# A nanobody against a Balneolaceae phosphoribosyltransferase domain

A glycine just past the end of a helix marks this site on the target, a phosphoribosyltransferase domain-containing protein from Balneolaceae. Having no side chain, it lets a binder rest directly against its backbone.

Target sequence: MKLSDHEHAVCTSCLNEKFEEAWSRKSFSSSGVLLPEGITIQHALWNFDKGGHLQELLHQLKYNRLTGVGVDLGRQLGKSLLRNSLFTERIKSEKVTLIPVPLHAKKRRMRGYNQAFHIAKGVSEVTGLHIIKQDAVLRNKNTSTQTGFSIEKRRKNIEGAFDVVSISAIEDAVCVIVDDVFTTGATTFELAANLKKAGSKEIIIATVAQA

Starting nanobody (VHH): EVQLVESGGGLVQPGGSLRLSCAASGRTSSIAAMAWYRQAPGKGRELVAGIIKGGVTGYADSVKGRFTISRDNAKNTLYLQMNSLRPEDTAVYYCAAALLGEGPLWLKDPNSFNYWGQGTLVTVSS

A model of the two together, with the target as the first chain:
């Protein structure tokens, strides 16, 4: 598979030919899951292909510091958002801020960067939307994955994992949470709850893939 | 830095048309949005129309269907085509630009725009 051309780290036509689109022009939720109060749109660019090329690409993004791939995937996500009329209605009338899901410090050290930030950078380049300052939303709770934790104890371990430090870009804004993959929504829903408490008008979840 | 120079204002009869132009120079590749604002005597500046990077356009309700915003990227020029002009459209029209990374973008909020032209007067009168 050809993954790049002279202006991009990945070949855009190759990606669109390989991967199954998850979103539609008027869908509130591309996955069909029920969204918590305050979250109005859940938009994923592609369906996750467990064991396939998209899984491998996203794995490489997370672990091999492919910042240019992250930006190119973000450009594709941004283009799909601009074709979603529910999304474009927001950006022509509302204050809209991109919020990449923060990494915990431990994961940041392991990976050396936050892939969600680079995806958000690609979205910003296509849409013109502002990315919140990295210190405005912090991941301040130790979310260790310990063997033996019950499901309830794991849920409580992530509760309150995010802290909103800077309110001005969030207050009365449509906040677009950006991440690589949407699965159960646990992380993005927890972040959304904290953004809502901080005065966000509305939450949109935007990811490259959904599983 | 971005410099903005408006042109095309003037006197026109009700029902007439005008086309405003805004020539942009400087760091034009970093522009996240451009807009036309207007200020009538005794009033604050209000959004007329905006265009966001990627082509999304927004209009004030009072001008929808009569005004069209467009941008020629090759000439770095923003246009406002104004048709079916009314006396209440009389105002100084300003071109505004917002750059990527310079804060949240909200077309209706003039504080989202860091760069402004000097303005061009449009008078709609018999």
């Amino acid at each position: 598979m050809k993954l790049s051309d002279h202006e991009h780290a990945v070949c855009t036509s190759c990606l669109n030919e390989k991967f199954e689109e998850a979103w539609s022009r008027k869908s509130f939720s591309s996955s069909g899951v029920l969204l918590p109060e305050g979250i109005t749109i859940q938009h994923a660019l592609w369906n996750f292909d467990k064991g396939g090329h998209l899984q491998e690409l996203l794995h490489q993004l997370k672990y091999n510091r492919l910042t240019g791939v992250g930006v190119d995937l973000g450009r594709q996500l941004g283009k799909s958002l601009l074709r979603n009329s529910l999304f474009t209605e927001r950006i022509k009338s509302e204050k809209v801020t991109l919020i990449p899901v923060p990494l915990h410090a431990k994961k940041r050290r392991m990976r050396g960067y936050n892939q969600a930030f680079h995806i958000a950078k690609g979205v910003s380049e296509v849409t013109g939307l502002h990315i919140i300052k990295q210190d405005a939303v912090l991941r301040n709770k130790n979310t260790s994955t310990q063997t033996g934790f019950s499901i309830e104890k794991r849920r409580k371990n992530i509760e309150g994992a995010f802290d909103v430090v800077s309110i001005s870009a969030i207050e009365d804004a449509v906040c677009v949470i950006v991440d690589d993959v949407f699965t159960t929504g646990a992380t993005t829903f927890e972040l959304a709850a904290n953004l809502k408490k901080a005065g966000s008008k509305e939450i949109i979840i935007a990811t490259v893939a959904q599983a | 830095e971005v410099q903005l120079v408006e042109s095309g204002g003037g006197l026109v009869q009700p029902g007439g048309s005008l086309r405003l132009s805004c020539a942009a120079s400087g760091r034009t590749s970093s522009i996240a949005a451009m807009a036309w604002y207007r200020q009538a005597p005794g009033k604050g500046r209000e959004l007329v129309a905006g265009i966001i990077k990627g082509g999304v356009t927004g209009y004030a309700d009072s001008v929808k269907g009569r005004f069209t915003i467009s941008r020629d990227n090759a000439k770095n020029t923003l246009y406002l085509q104004m048709n079916s002009l009314r006396p209440e459209d009389t105002a100084v029209y300003y071109c505004a630009a917002a750059l990527l990374g310079e804060g949240p973008l909200w077309l209706k909020d003039p504080n989202s725009f860091n760069y402004w032209g000097q303005g061009t007067l449009v008078t709609v009168s018999s």

Every structure and binding outcome here is computed, and none is measured. Numbering runs sequentially along each chain and follows no antibody scheme.

At the start, the binder's A32 in CDR1 and L100 in CDR3 lie against that glycine, G128. Binder V56 in CDR2 meets target T88, I91 and K92, while CDR3 also runs along the target's loop from K92 to K95. Each mutant is compared with the parent sequence, meaning the best-ranked design up to that point.

## Along the target's I91 to K95

The binder's I52, in CDR2, grazes target I91, K92 and T127. What is the expected affinity change for I to Q at position 52? A decrease, so the parent sequence stays. The mutant has no reliable pose to inspect, but glutamine may give up a little nonpolar contact without finding a polar partner.

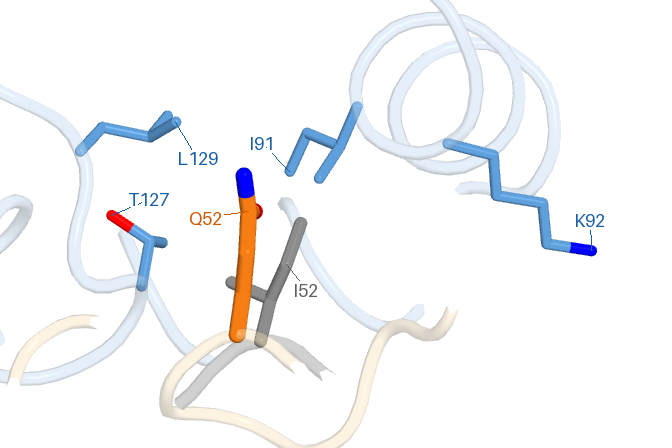
I to Q at position 52, with the old side chain gray, the new one orange, and target I91, K92, T127 and L129 blue. The close-ups each come from a single predicted structure, whose polar contacts are dashed; the text goes by what most predictions agree on, which may be fewer bonds.

In CDR3, P104 rests against target K95, H130 and A169. Would P to W at position 104 be expected to raise or lower binding? Lower it, most likely, and by a lot. No convincing complex emerges. The indole may be too bulky here, and the loop also loses the backbone restraint that proline supplies.

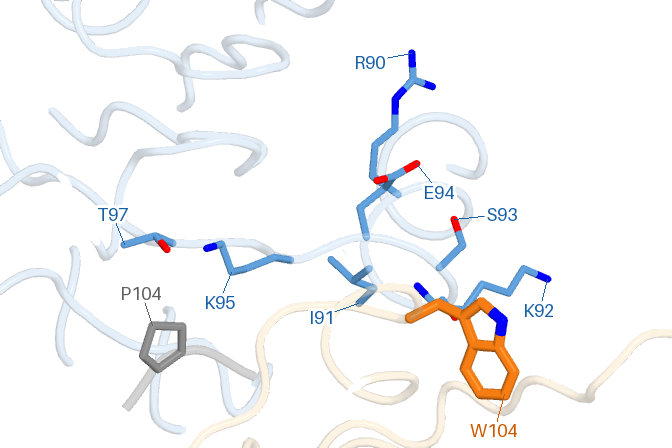
P to W at position 104, laid onto the parent's pose near target R90 through K95 and T97.

The binder's W106, also in CDR3, lies against target E94 and K95 and hydrogen-bonds to the backbone of S93. Is W to K at position 106 a help, a hindrance, or neither? A predicted help, and it enters the parent sequence. Lysine keeps the contacts with E94 and K95 but loses the hydrogen bond. A flexible, charged chain may suit this polar loop better than a large aromatic ring does.

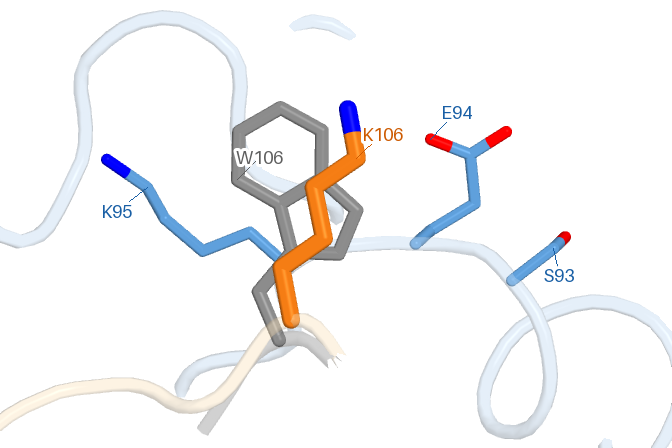
W to K at position 106, beside target S93, E94 and K95.

## Around the target's G128 and H130

The binder's A32 sits on target G128, and T57 in CDR2 brushes target K92. Does binding rise after A to G at position 32 together with T to V at position 57? No, it is predicted to fall sharply, leaving no trustworthy pose. Losing the methyl group against G128 or losing threonine's hydroxyl could matter, but the pair cannot tell us which.

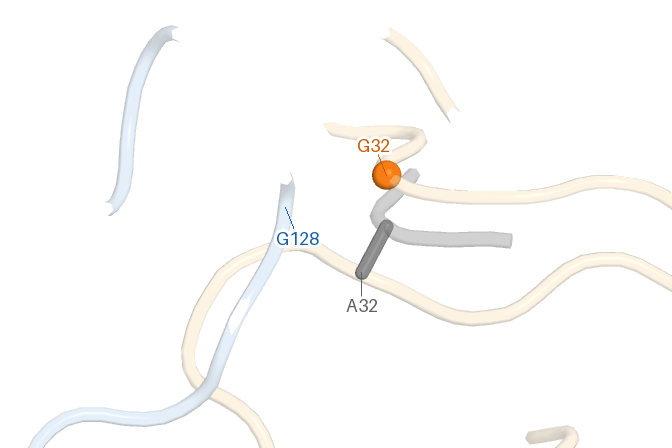
A to G at position 32, opposite target G128.

G101 in CDR3 makes only glancing contact with target H130. Does G to L at position 101 raise, lower, or preserve binding? It lowers predicted binding greatly. The nanobody cannot be placed with confidence, perhaps because the loop needs a backbone shape that glycine allows or has no room for leucine.

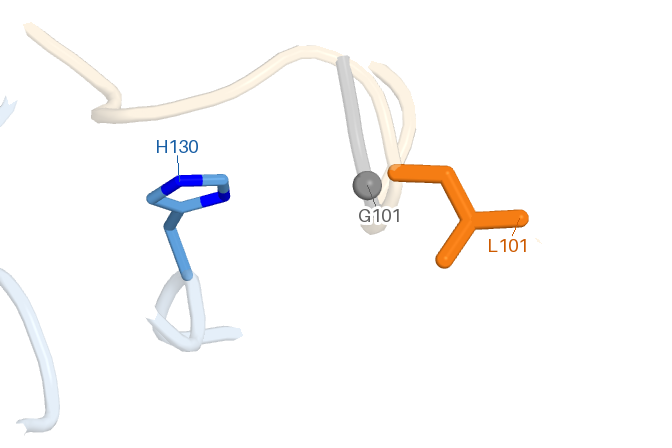
G to L at position 101, overlaid on the parent's pose next to target H130.

The binder's nearby G103 also skims target H130. What affinity change is expected for G to F at position 103? None to speak of, and the parent sequence keeps glycine. The new ring lies against target S168, and binder E102 gains a backbone hydrogen bond to H130, but binder K106 loses its contacts with target E94 and K95. The gains and losses may cancel.

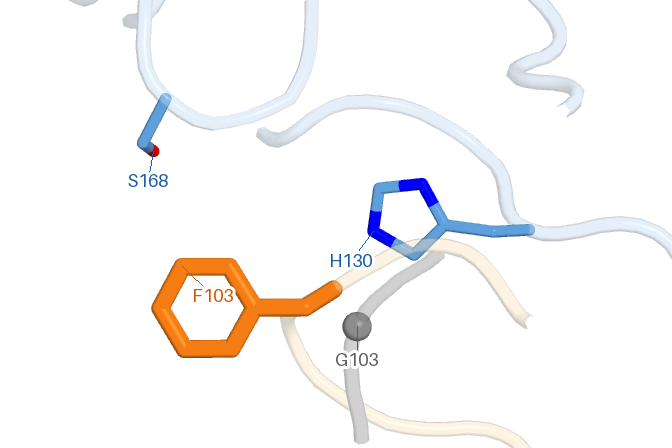
G to F at position 103, with target H130 and S168.

## CDR2 and the middle of CDR3

G54 in CDR2 lies just within reach of target L82, V126 and T127, all in helices. Relative to the parent sequence, should G to W at position 54 raise or lower binding? Lower it steeply, according to the prediction. No dependable pose is found, and a plausible reason is that this turn approaches the helices too closely to fit an indole.

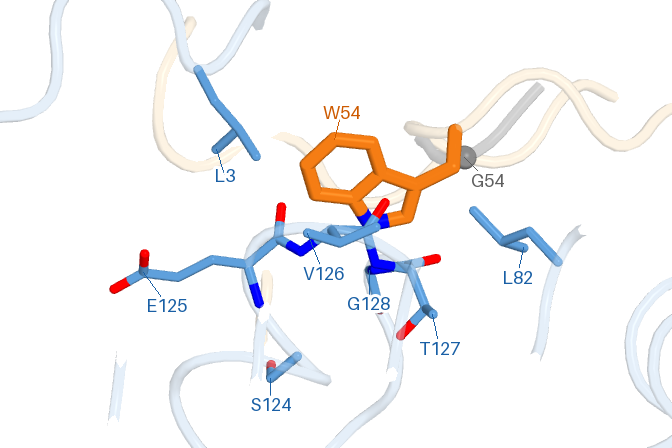
G to W at position 54, laid onto the parent's pose among target L3, L82 and S124 through G128.

The binder's P104 still sits against target K95, H130 and A169. What is the verdict on P to V at position 104: help, hindrance, or neither? A large predicted hindrance, with no credible bound arrangement. Valine is close to proline in size yet fares badly, as tryptophan does, which suggests that the ring's shape or its hold on the backbone matters.

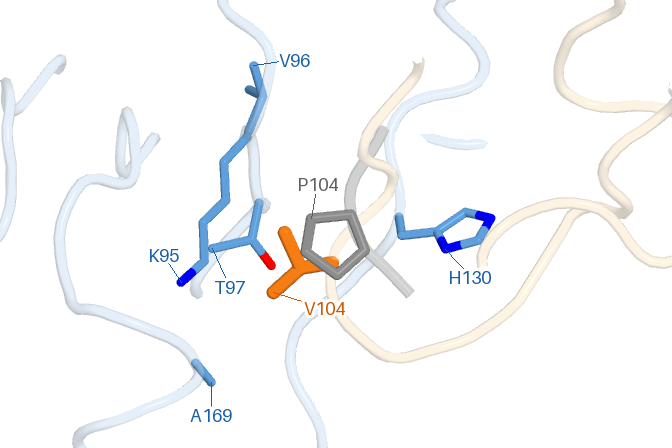
P to V at position 104, facing target K95, V96, T97, H130 and A169.

In the current parent, I52 rests on target I91, while P104 meets target K95, H130 and A169. Does binding rise after I to F at position 52 plus P to R at position 104? No, computed binding drops a long way, and the pose becomes uncertain. Given the other substitutions at 104, losing proline could be enough, so phenylalanine's own effect remains unknown.

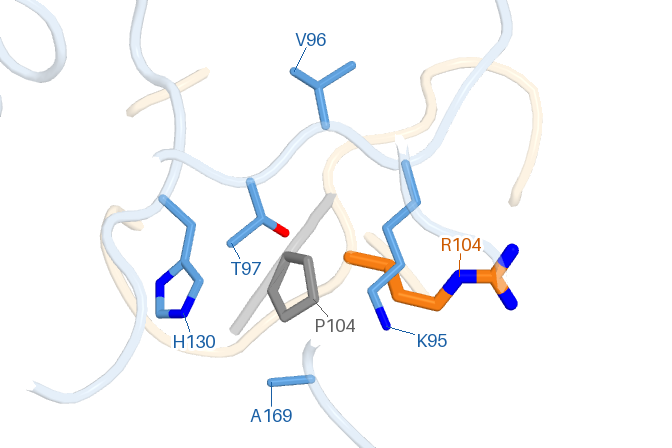
P to R at position 104, with target K95, V96, T97, H130 and A169.

The binder's T57 has only a faint contact with target K92. Does T to Y at position 57 raise, lower, or preserve binding? It lowers modelled binding severely, and no well-defined complex results. So slight an original contact does not explain so large a loss.

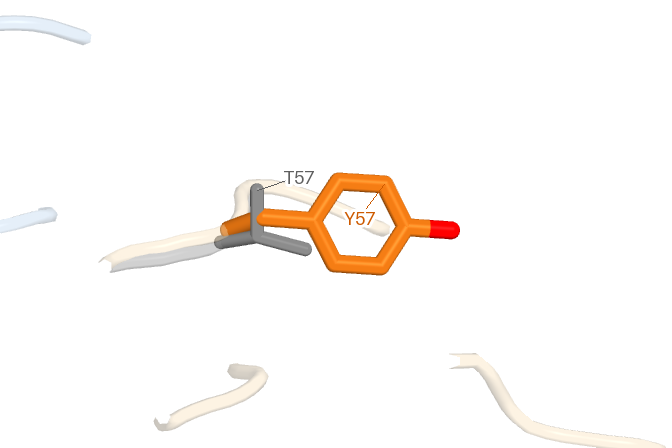
T to Y at position 57, overlaid on the parent's pose, with no target residue near enough to draw.

L105 in CDR3 lightly touches target E94, K95 and V96. What is the expected affinity change for L to D at position 105? A large decrease. There is no reliable pose, but a carboxylate near E94 could be repelled, and aspartate is costly to remove from water.

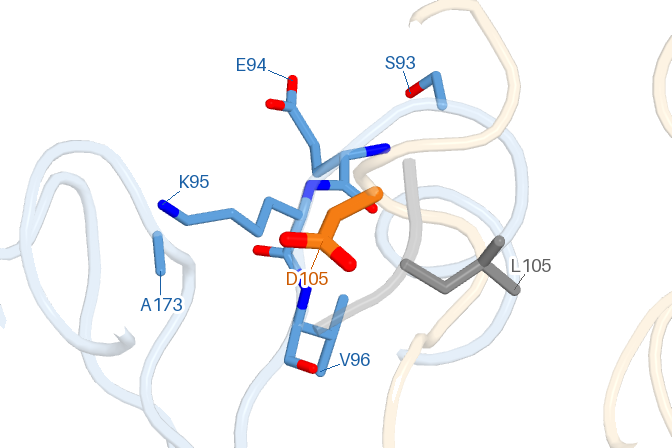
L to D at position 105, laid onto the parent's pose by target S93 through V96 and A173.

## The helix end at the target's E125

K53 in CDR2 hydrogen-bonds to the backbone of target E125 and leans on G128. Would K to G at position 53 be expected to raise or lower binding? Lower it, most likely by a wide margin. The mutant finds no convincing placement. Glycine removes the whole chain that reaches the helix end and may also loosen CDR2.

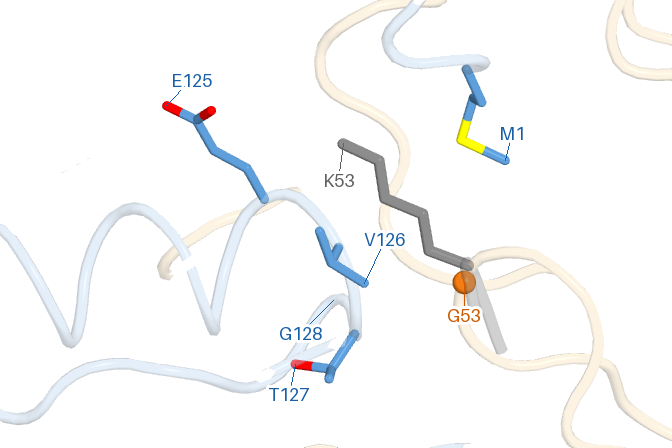
K to G at position 53, overlaid on the parent's pose near target M1 and E125 through G128.

With that lysine still engaging target E125 and G128, is K to R at position 53 a help, a hindrance, or neither? A help in the prediction, so R53 joins K106 in the parent sequence. Arginine makes the same backbone hydrogen bond and the same contact with G128. A positive group suits the exposed carbonyls at a helix's C-terminal end, but both residues offer one, and the contacts do not explain the gain.

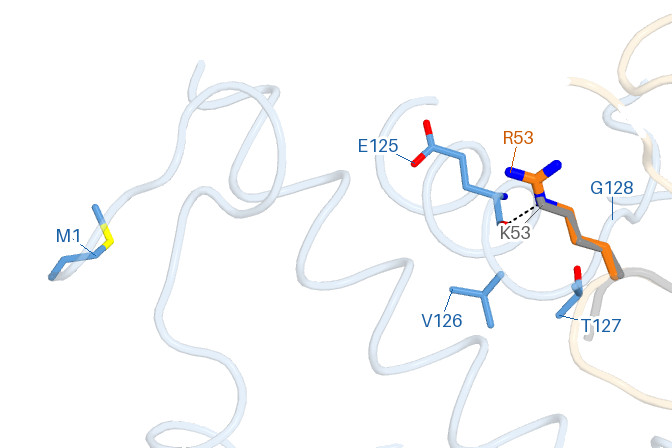
K to R at position 53, with target M1 and E125 through G128.

The binder's R53 now holds the backbone of target E125 and lies on G128. Does binding rise after R to V at position 53? No, it is predicted to fall, and arginine stays. Valine settles against target T127, but the hydrogen bond and the G128 contact are gone. A short nonpolar chain apparently cannot replace a long hydrogen-bond donor here.

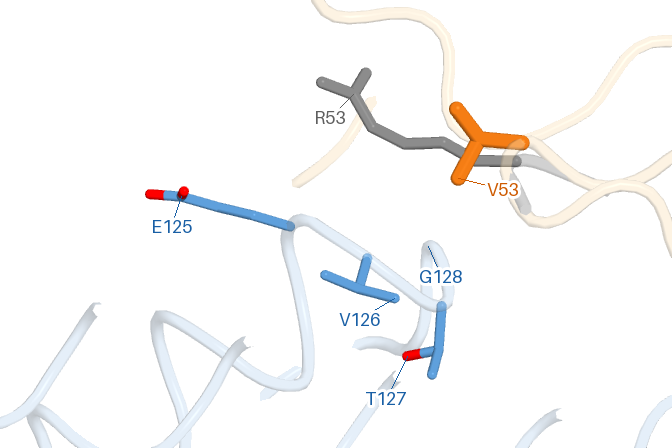
R to V at position 53, beside target E125, V126, T127 and G128.

## Across the CDR2 and CDR3 surface

The binder's I52 now just grazes target I91 and T127, and L105 brushes target E94, K95 and V96. Does I to R at position 52, combined with L to V at position 105, raise, lower, or preserve binding? It raises predicted binding greatly, and both substitutions enter the parent sequence.

R52 hydrogen-bonds to the backbone of target I91, K92 and E94, while V105 keeps leucine's light contacts. Elsewhere, binder K106 gains a salt bridge with target D172, and binder L107 settles against target S93 with a hydrogen bond between their backbones. Arginine may span carbonyls that the shorter glutamine cannot, and valine may let CDR3 sit closer. Neither substitution is tested alone, so the credit belongs to the pair.

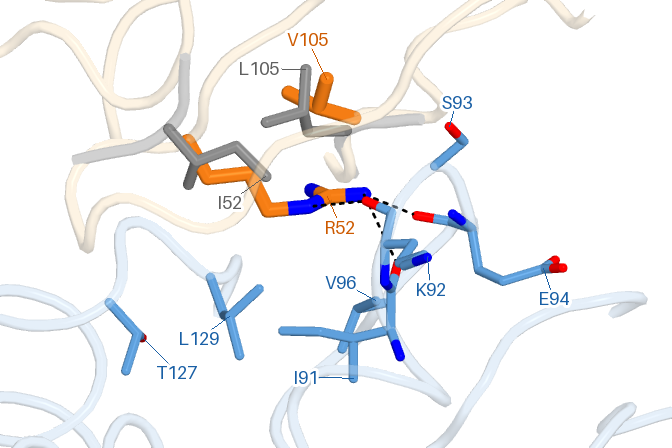
I to R at position 52 and L to V at position 105, with target I91 through E94, V96, T127 and L129.

In CDR3, L100 covers target G128, and P104 rests on target K95, H130 and A169. What affinity change is expected for L to H at position 100 with P to Y at position 104? A large decrease, with no trustworthy pose. This fits the other losses of proline at 104, though histidine's share cannot be separated out.

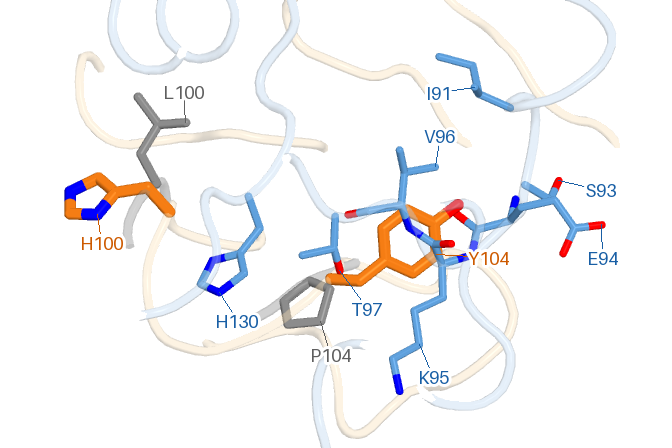
P to Y at position 104 and L to H at position 100, laid onto the parent's pose near target I91, S93 through T97 and H130.

G58, at the edge of CDR2, scarcely reaches target S93. Would G to S at position 58 be expected to raise or lower binding? Neither; it would likely leave binding unchanged, and it is not carried forward. Serine fits against target K92 and S93, so there seems to be room for it, but the added contact brings no clear benefit.

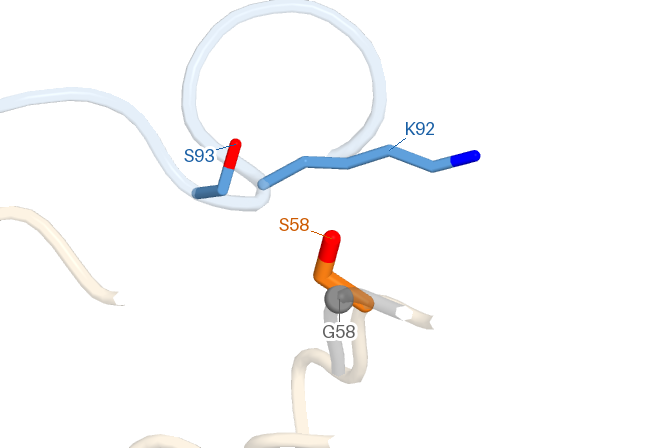
G to S at position 58, next to target K92 and S93.

The binder's R53 hydrogen-bonds to the backbone of target E125 and now lies against both T127 and G128. Is R to K at position 53 a help, a hindrance, or neither? Neither, really, by the prediction, and the parent sequence keeps arginine. Lysine retains the hydrogen bond and the G128 contact, though it no longer rests on T127. Arginine's earlier advantage may therefore depend on the surrounding sequence.

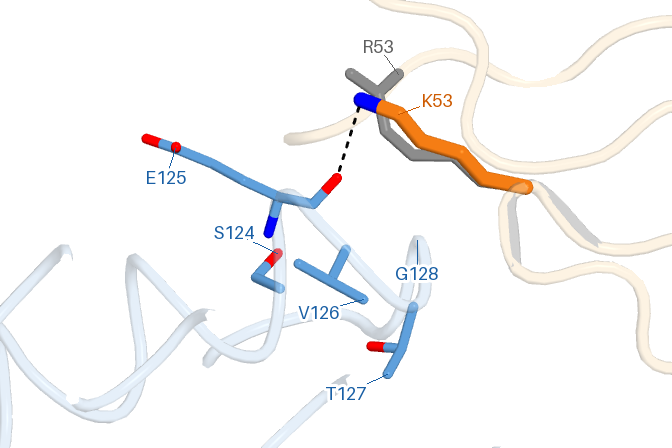
R to K at position 53, with target S124 through G128.

## The whole interface

The best design overall carries I to R at position 52, K to R at position 53, L to V at position 105 and W to K at position 106. It ranks far above the start in predicted binding, and its interface is modelled with confidence.

Final sequence: EVQLVESGGGLVQPGGSLRLSCAASGRTSSIAAMAWYRQAPGKGRELVAGIRRGGVTGYADSVKGRFTISRDNAKNTLYLQMNSLRPEDTAVYYCAAALLGEGPVKLKDPNSFNYWGQGTLVTVSS

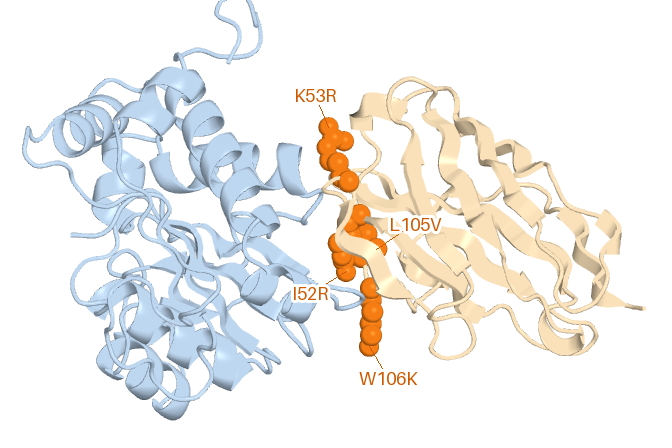
The whole final complex, with the target pale blue, the binder pale orange and the side chains that differ from the start as orange spheres.

The predictions favor long, positively charged side chains that reach the target's exposed backbone. In CDR2, that means arginine at 52 for target I91, K92 and E94, supported only in combination with valine at 105, and arginine or lysine at 53 for the helix end at E125. In CDR3, they favor proline at 104 against target K95, H130 and A169, and lysine at 106 beside E94, K95 and D172. Nonpolar binder residues complete the modelled interface, although none is varied alone: A32 and L100 on target G128, V56 on T88 and I91, and L107 on S93.

The predictions argue against replacing the binder's P104, shortening 53 to glycine or valine, or placing glutamine at 52 or aspartate at 105. They also disfavor bulky side chains at 54, 57 and 101, where a light contact need not mean spare room. Phenylalanine at 103 and serine at 58 are tolerated, but their new contacts bring no predicted gain.